Scientist: The target is an HTH marR-type domain-containing protein from Gammaproteobacteria.

Target sequence: MSSTPMPDSISKQFGYILKRAQQSLRTKMDLALKSNDLTMPQYAVLSAVEFSPGCSNADLAKAAFVSPQTMQAIITTMEKRGLLVRSADPKHGRRLITQITDLGEKTKALADETVLKIEANMIASLSKEQVDQATQTLLTCIENLTEN

Starting minibinder: SKAVRKQFIRVFKKVLRRKGMELFSLAKVTDNQLAKIFKDAEKEAKKEGMSDEDFGKQAYTLYVAIDVLFPGRNQ

This is the structural model for those sequences.
């Protein structure tokens, strides 16, 4: 049941390792945010509403490439938890706007610390030199792919 | 802290407004354009006395949120 290692023909490919590292980081962030009772989409919505108080559900849905119904469900769940509050747009009485609550701000601040901790944990056993060299290697890879 | 977050948001909004943009405009920018926006925000944050550490933490968490919020952004 422990993982079967990928054959060397795959596991030694740099692109495979890049994908695994990125996936591991995202998976760990998703799991860690669950301890704050948040999904990554909810965290992102909190961030957007904190940044742009009074934004509409329609604007959020369009930017996130999701249906208005999908965004409505996310915001409704977050409002029921007291993280957000909706009201009628003073300029467009049929449009709802969204504000972050004090609890939402506190929840966002705790979630930010969770996100930062996962990033720090990913590199915790590496020296500054190792991180800098890895970063430079990846930047070179990006440049190589961009110049073609 | 709450004050650092508010300062960061104000600074970042100032930079976006100078470019005729708002947060949701970032759904359509390239990675290179996004990098320039963050660099300009870094310069503005320094002018307003924000430490490099405080800016870096706020900027990274916003970037993570942008990456999740705008999955169709050109990369």
């Amino acid at each position: 049941m422990s993982s079967t290692p990928m054959p060397d023909s795959i596991s030694k490919q740099f692109g495979y390792i890049l994908k695994r590292a990125q996936q591991s980081l995202r998976t760990k962030m998703d799991l860690a945010l669950k301890s704050n009772d948040l999904t990554m989409p909810q965290y992102a919505v909190l961030s957007a509403v904190e940044f742009s108080p009074g934004c509409s559900n329609a604007d959020l849905a369009k930017a996130a490439f999701v249906s208005p119904q999908t965004m409505q469900a996310i915001i409704t769940t977050m409002e029921k938890r007291g993280l957000l509050v909706r009201s009628a747009d003073p300029k467009h009485g049929r449009r709802l706007i969204t504000q972050i609550t004090d609890l939402g701000e506190k929840t966002k601040a705790l979630a930010d610390e969770t996100v930062l901790k996962i990033e720090a944990n990913m590199i915790a056993s590496l020296s500054k030199e190792q991180v800098d060299q890895a970063t430079q290697t990846l930047l070179t890879c990006i440049e190589n792919l961009t110049e073609n | 802290s709450k004050a650092v977050r508010k300062q960061f948001i104000r600074v970042f909004k100032k930079v976006l407004r100078r470019k005729g943009m708002e947060l949701f405009s970032l759904a359509k920018v390239t990675d290179n354009q996004l990098a320039k926006i963050f660099k300009d925000a870094e310069k503005e944050a320094k002018k307003e006395g924000m430490s490099d550490e405080d800016f870096g933490k706020q900027a990274y968490t916003l970037y993570v949120a942008i990456d999740v919020l705008f999955p169709g952004r050109n990369q």

Colleague: Every structure and outcome here comes from computation, and none from an assay.

Scientist: For the first trial, is R5E/F12L predicted to be better, worse or tied?

Colleague: Far worse, with no reliable bound structure. In the starting binder, helix 1 uses Arg5 for a salt bridge to target Glu50 and Phe12 to lean on target Phe51. Reversing the charge probably brings repulsion, and leucine offers less surface, but either mutation could be responsible.

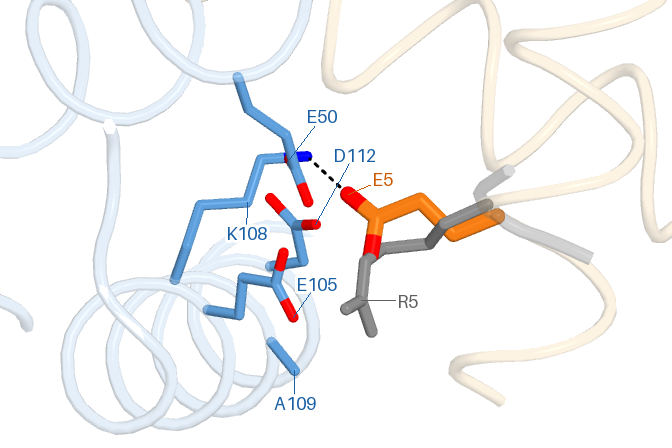
R5E near target Glu50 and Glu105, with the old side chain gray, the new one orange and target residues blue. These views use one predicted model apiece and draw its polar contacts as dashes; the description keeps to bonds found in a majority of the models.

Scientist: Does predicted binding survive I9R/T61K intact?

Colleague: No, it weakens sharply, and the binder's placement becomes uncertain. Ile9 originally meets target Glu50 and Phe51, while Thr61, on helix 4, meets target Asp112 and Leu116. Lysine might seem a match for the aspartate, but its charge may sit poorly beside the leucine.

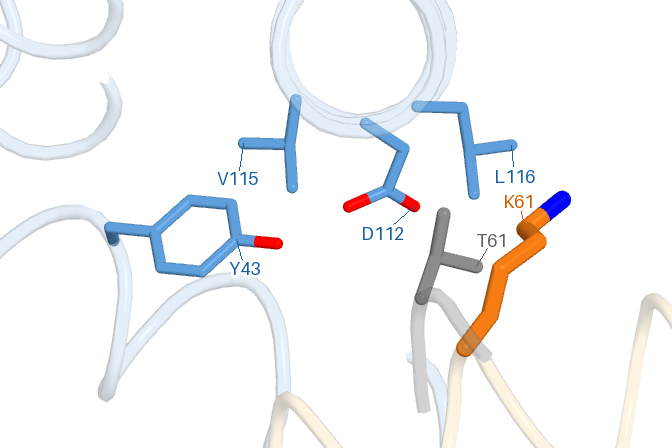
T61K with target Tyr43, Asp112, Val115 and Leu116.

Scientist: In which direction does I9R/F70I push predicted binding?

Colleague: Downward. Arg9 keeps isoleucine's partners and adds a salt bridge to target Glu50. In the binder's loop, Phe70 rests on target Ala63, which Ile70 only grazes. The new bridge does not rescue the pair, perhaps because that nonpolar contact fades.

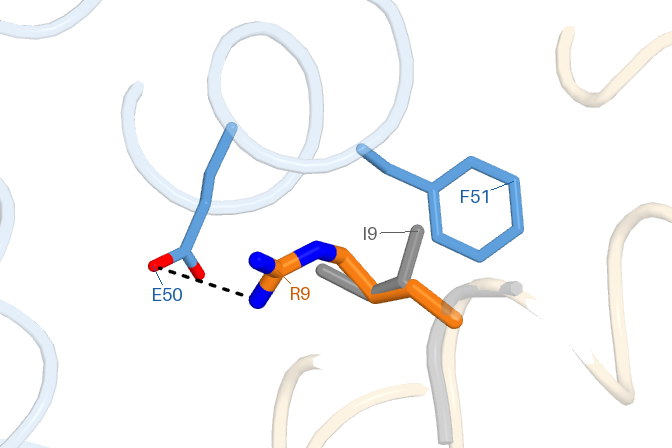
I9R with target Glu50 and Phe51.

Scientist: How would you tag T61I/A65W?

Colleague: Better in the prediction, so it becomes the working design. Ile61 keeps threonine's contacts with a more hydrophobic side chain. Ala65, also on helix 4, hardly reaches target Ala44 and Ser47, whereas tryptophan spreads across both and onto Tyr43, Ala48 and Phe51. Filling that space plausibly helps, though this trial cannot divide the credit.

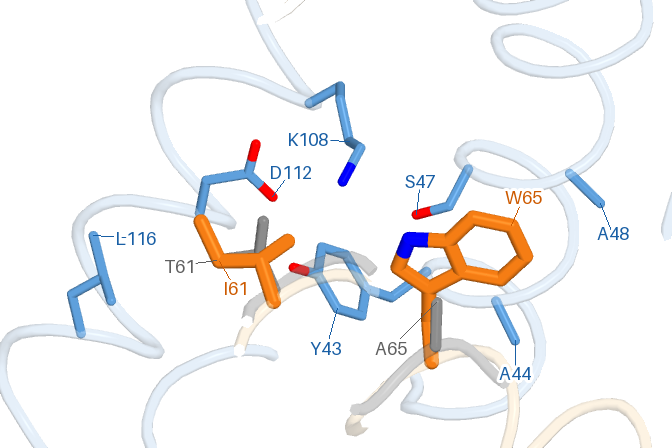
T61I/A65W with target residues including Tyr43, Ala44, Ser47 and Leu116.

Scientist: Does binding hold up under I9F?

Colleague: Yes, and it is predicted to improve, so Phe9 joins the working design. Its target partners remain Glu50 and Phe51. The broader aromatic ring presumably fits against them better than isoleucine does.

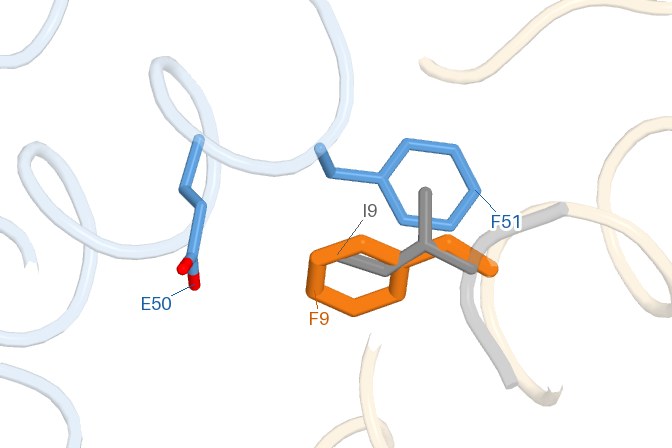
I9F with target Glu50 and Phe51.

Scientist: Which way does I61L/W65A move things?

Colleague: Steeply downward for predicted binding. Leu61 keeps its position's contacts and adds target Val115, but Ala65 retains only target Ala44 from tryptophan's broad footprint. Binder Val64 also loses target Met29. Removing the large ring is the likelier cause.

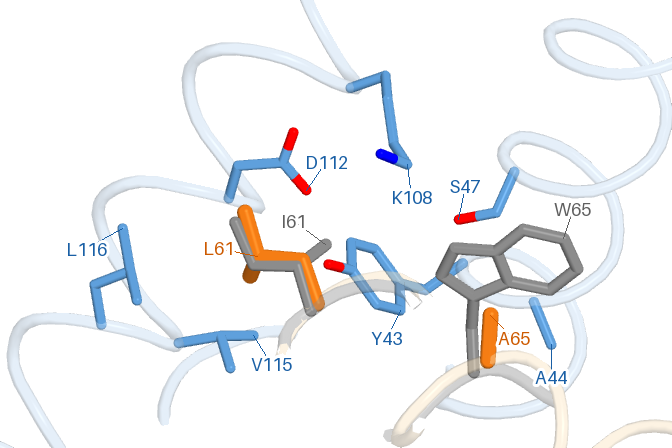
I61L/W65A with target residues including Tyr43, Ala44, Val115 and Leu116.

Scientist: Better, worse or a tie for Y60Q/L69M?

Colleague: Far worse, as modelled. On helix 4, Tyr60 lies against target Met29 and Glu119 and hydrogen-bonds to the glutamate. Glutamine gives these up and touches target Leu116. Met69 extends leucine's contact with target Ala44 to Ala48 and Leu60, which apparently cannot make up for the tyrosine.

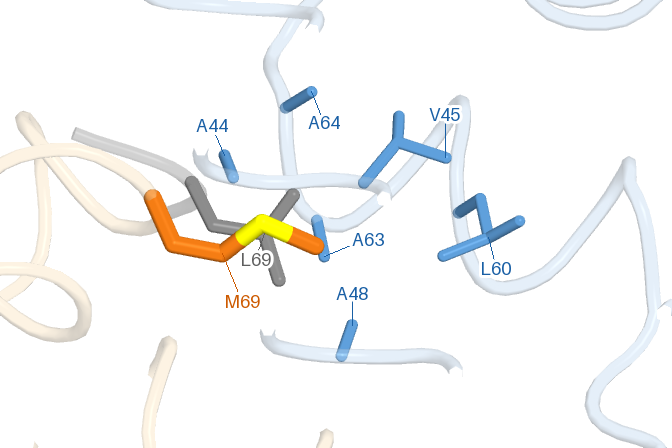
L69M with target residues including Ala44, Ala48 and Leu60.

Scientist: Does predicted binding come through L16I intact?

Colleague: Yes, about unchanged, and the working design keeps Leu16. That helix 1 leucine rests on target Phe51, while isoleucine scarcely reaches it, suggesting a dispensable contact.

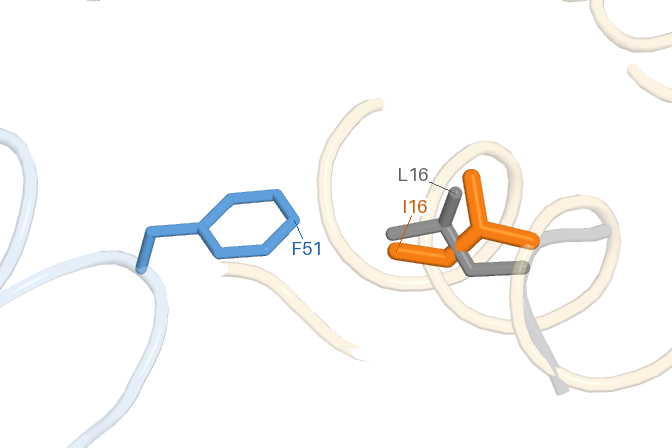
L16I with target Phe51.

Scientist: Where does N32D/W65A take predicted binding?

Colleague: Far downward. Binder position 32, on helix 3, has no lasting target contact as either residue. Ala65 merely brushes target Ala44 and Ser47. An indirect effect of the aspartate is possible, but both trials containing W65A point toward the lost tryptophan.

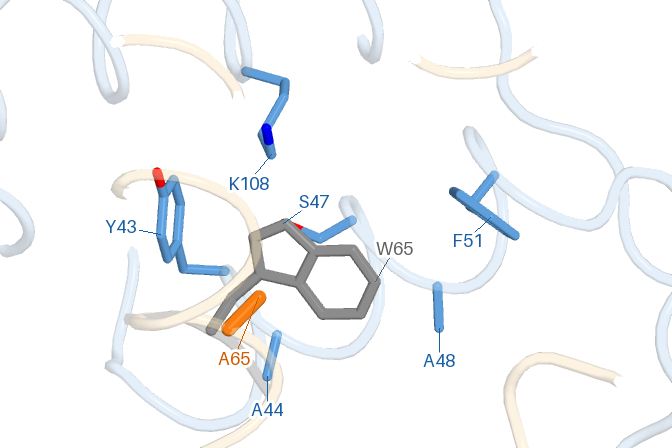
W65A with target residues including Tyr43, Ala44, Ser47, Ala48 and Phe51.

Scientist: What tag does K6L/W65Y get?

Colleague: Far worse in the prediction. Lys6, on helix 1, forms salt bridges to target Glu50 and Glu105, while leucine makes no persistent contact. Tyr65 still covers target Tyr43, Ala44 and Ser47 but misses Ala48 and Phe51. Binder Arg5 also ends up near the like charge of target Lys108. Any of these could contribute.

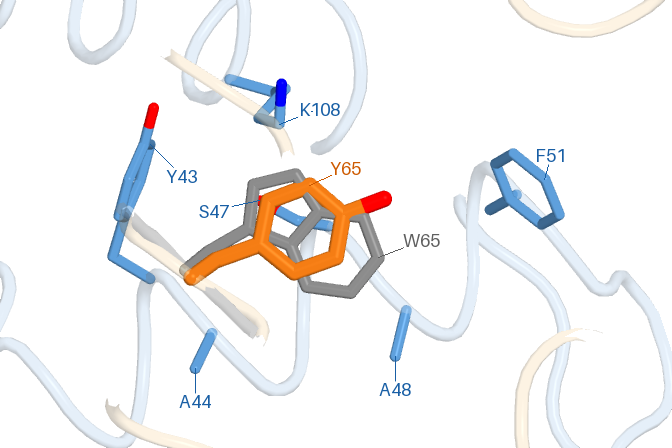
W65Y with target residues including Tyr43, Ser47, Ala48 and Phe51.

Scientist: Does binding survive K2R/F70I?

Colleague: No, it is predicted to weaken greatly, with no trustworthy placement. Lys2, on helix 1, pairs with target Glu105, and arginine preserves the charge. F70I again removes the ring from target Ala63, which makes it a suspect, but the old contacts don't explain so large a drop.

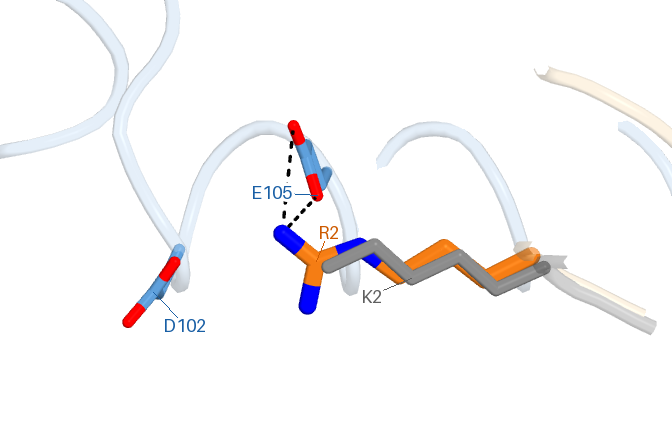
K2R with target Asp102 and Glu105.

Scientist: In which direction does K13E/K57R/V64A push it?

Colleague: Predicted binding falls a long way, and the bound arrangement is unclear. In the working design, Lys13 lies against target Phe51 and hydrogen-bonds to its backbone. On helix 4, Lys57 meets target Leu116, and Val64 meets target Met29 and Val115. Glutamate cannot donate lysine's hydrogen bond and alanine may leave a gap, but the effects can't be separated.

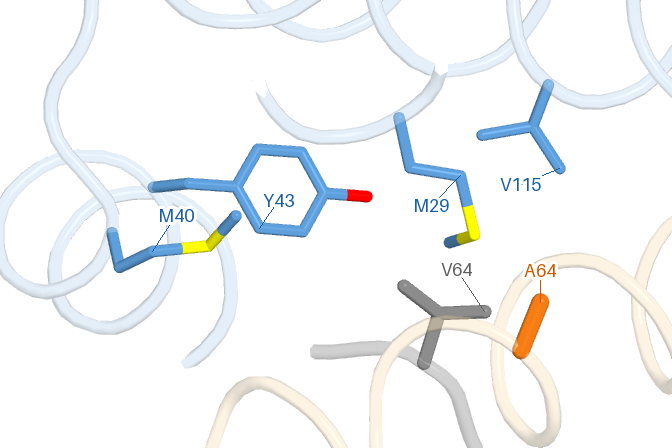
V64A with target Met29, Met40, Tyr43 and Val115.

Scientist: How does L23F/V68A compare?

Colleague: It is predicted to be better, and both mutations enter the working design. On helix 2, Phe23 keeps leucine's contacts with target Ala48 and Phe51 and adds Ser52. On helix 4, Ala68 retains target Met40 but releases Ala44. Binder Leu69 gains target Leu60, while binder Leu16 and Tyr60 lose target Phe51 and Met29, respectively. The larger ring may help, as may the room left by valine.

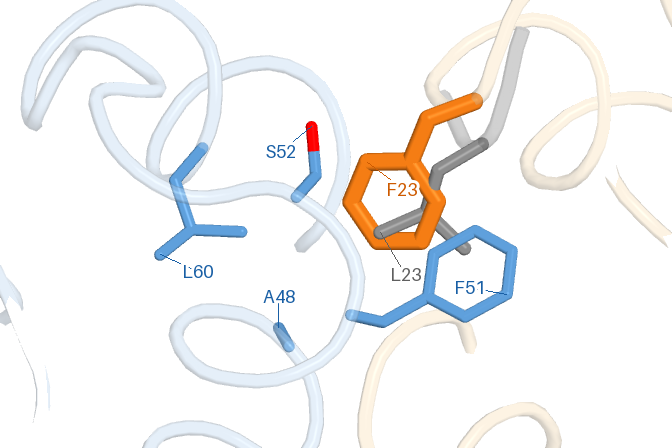
L23F with target Ala48, Phe51, Ser52 and Leu60.

Scientist: Is predicted binding intact after Q7H/R17K?

Colleague: Yes, about the same, and neither is adopted. These helix 1 positions have no regular contact with the target before or after, which probably explains the tie.

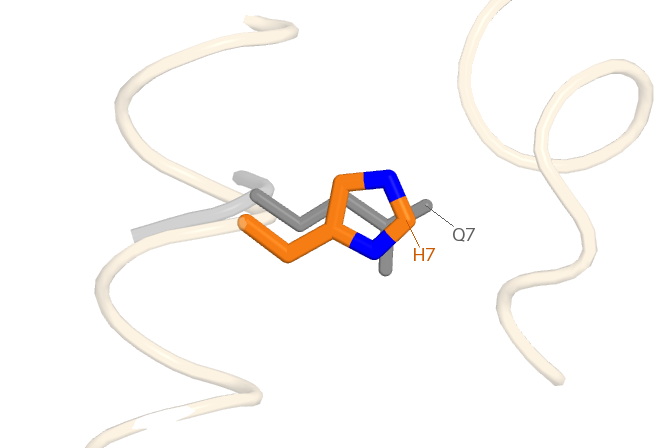
Q7H, with no target residue close enough to draw.

Scientist: Which way does R5E/F9W/F12L send predicted binding?

Colleague: Sharply downward, without a dependable bound structure. The mutations replace Arg5, which bridges to target Glu50, and the Phe9 and Phe12 rings against target Phe51. R5E/F12L does comparable damage in the first trial, so this says little about tryptophan at position 9.

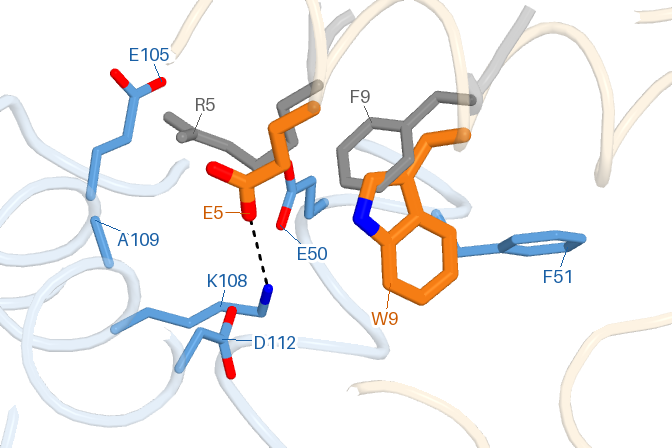
R5E/F9W with target residues including Glu50, Phe51 and Glu105.

Scientist: And the tag for Q7H/F9Y/L62F?

Colleague: Better as predicted, and all are carried forward. Tyr9 keeps the ring against target Glu50 and Phe51 and adds a hydrogen bond to Glu50. On helix 4, Phe62 replaces leucine against target Phe51. Binder Arg5 and Lys6 also settle against target Lys108 and Glu50, respectively. His7 stays off the interface, so the aromatic mutations are the likelier contributors.

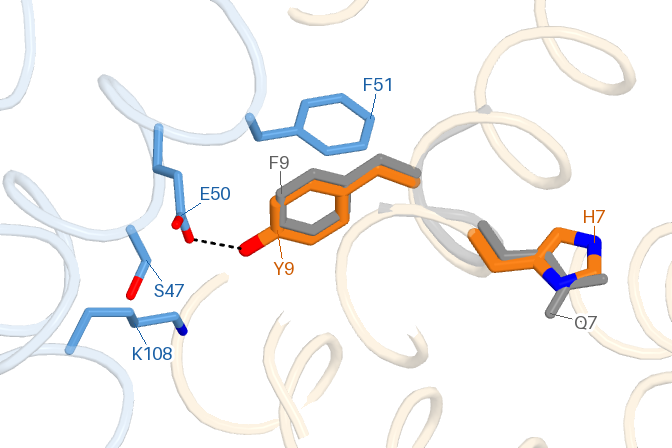
Q7H/F9Y with target Ser47, Glu50, Phe51 and Lys108.

Scientist: Which design is best overall?

Colleague: That last one, carrying Q7H/I9Y/L23F/T61I/L62F/A65W/V68A. It is predicted to bind far better than the start, with a confidently modelled interface.

Its sequence: SKAVRKHFYRVFKKVLRRKGMEFFSLAKVTDNQLAKIFKDAEKEAKKEGMSDEDFGKQAYIFYVWIDALFPGRNQ

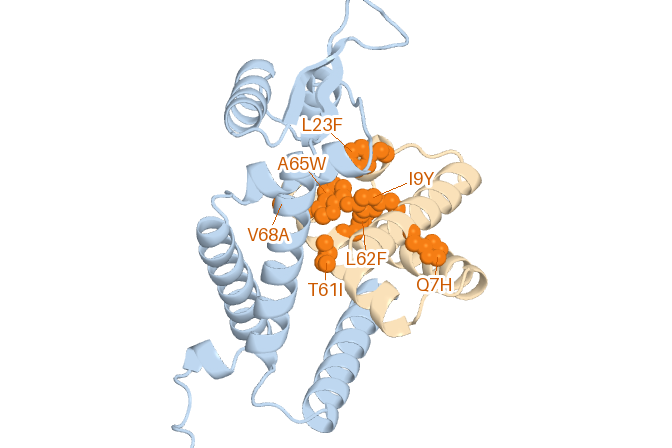
The final complex, with the target pale blue, the binder pale orange and side chains that differ from the start as orange spheres.

Scientist: So what does this target want from a binder?

Colleague: The predictions favor aromatic side chains around target Phe51, at binder positions 9, 12, 23 and 62, and tryptophan at 65 spanning the target's Tyr43 to Phe51 surface. They favor positive residues at binder positions 2, 5 and 6 facing target Glu50 and Glu105, and hydrogen bonds from binder Tyr9, Lys13 and Tyr60. Binder Ile61 and Val64 supply nonpolar contact near target Val115 and Leu116, while binder Phe24 and Phe70 cover target Ala63.

They disfavor designs with glutamate at binder positions 5 or 13, lysine at 61, or smaller side chains at 60, 64, 65 or 70. Most of this evidence comes from combined mutations, and only phenylalanine at 9 has a predicted gain shown on its own.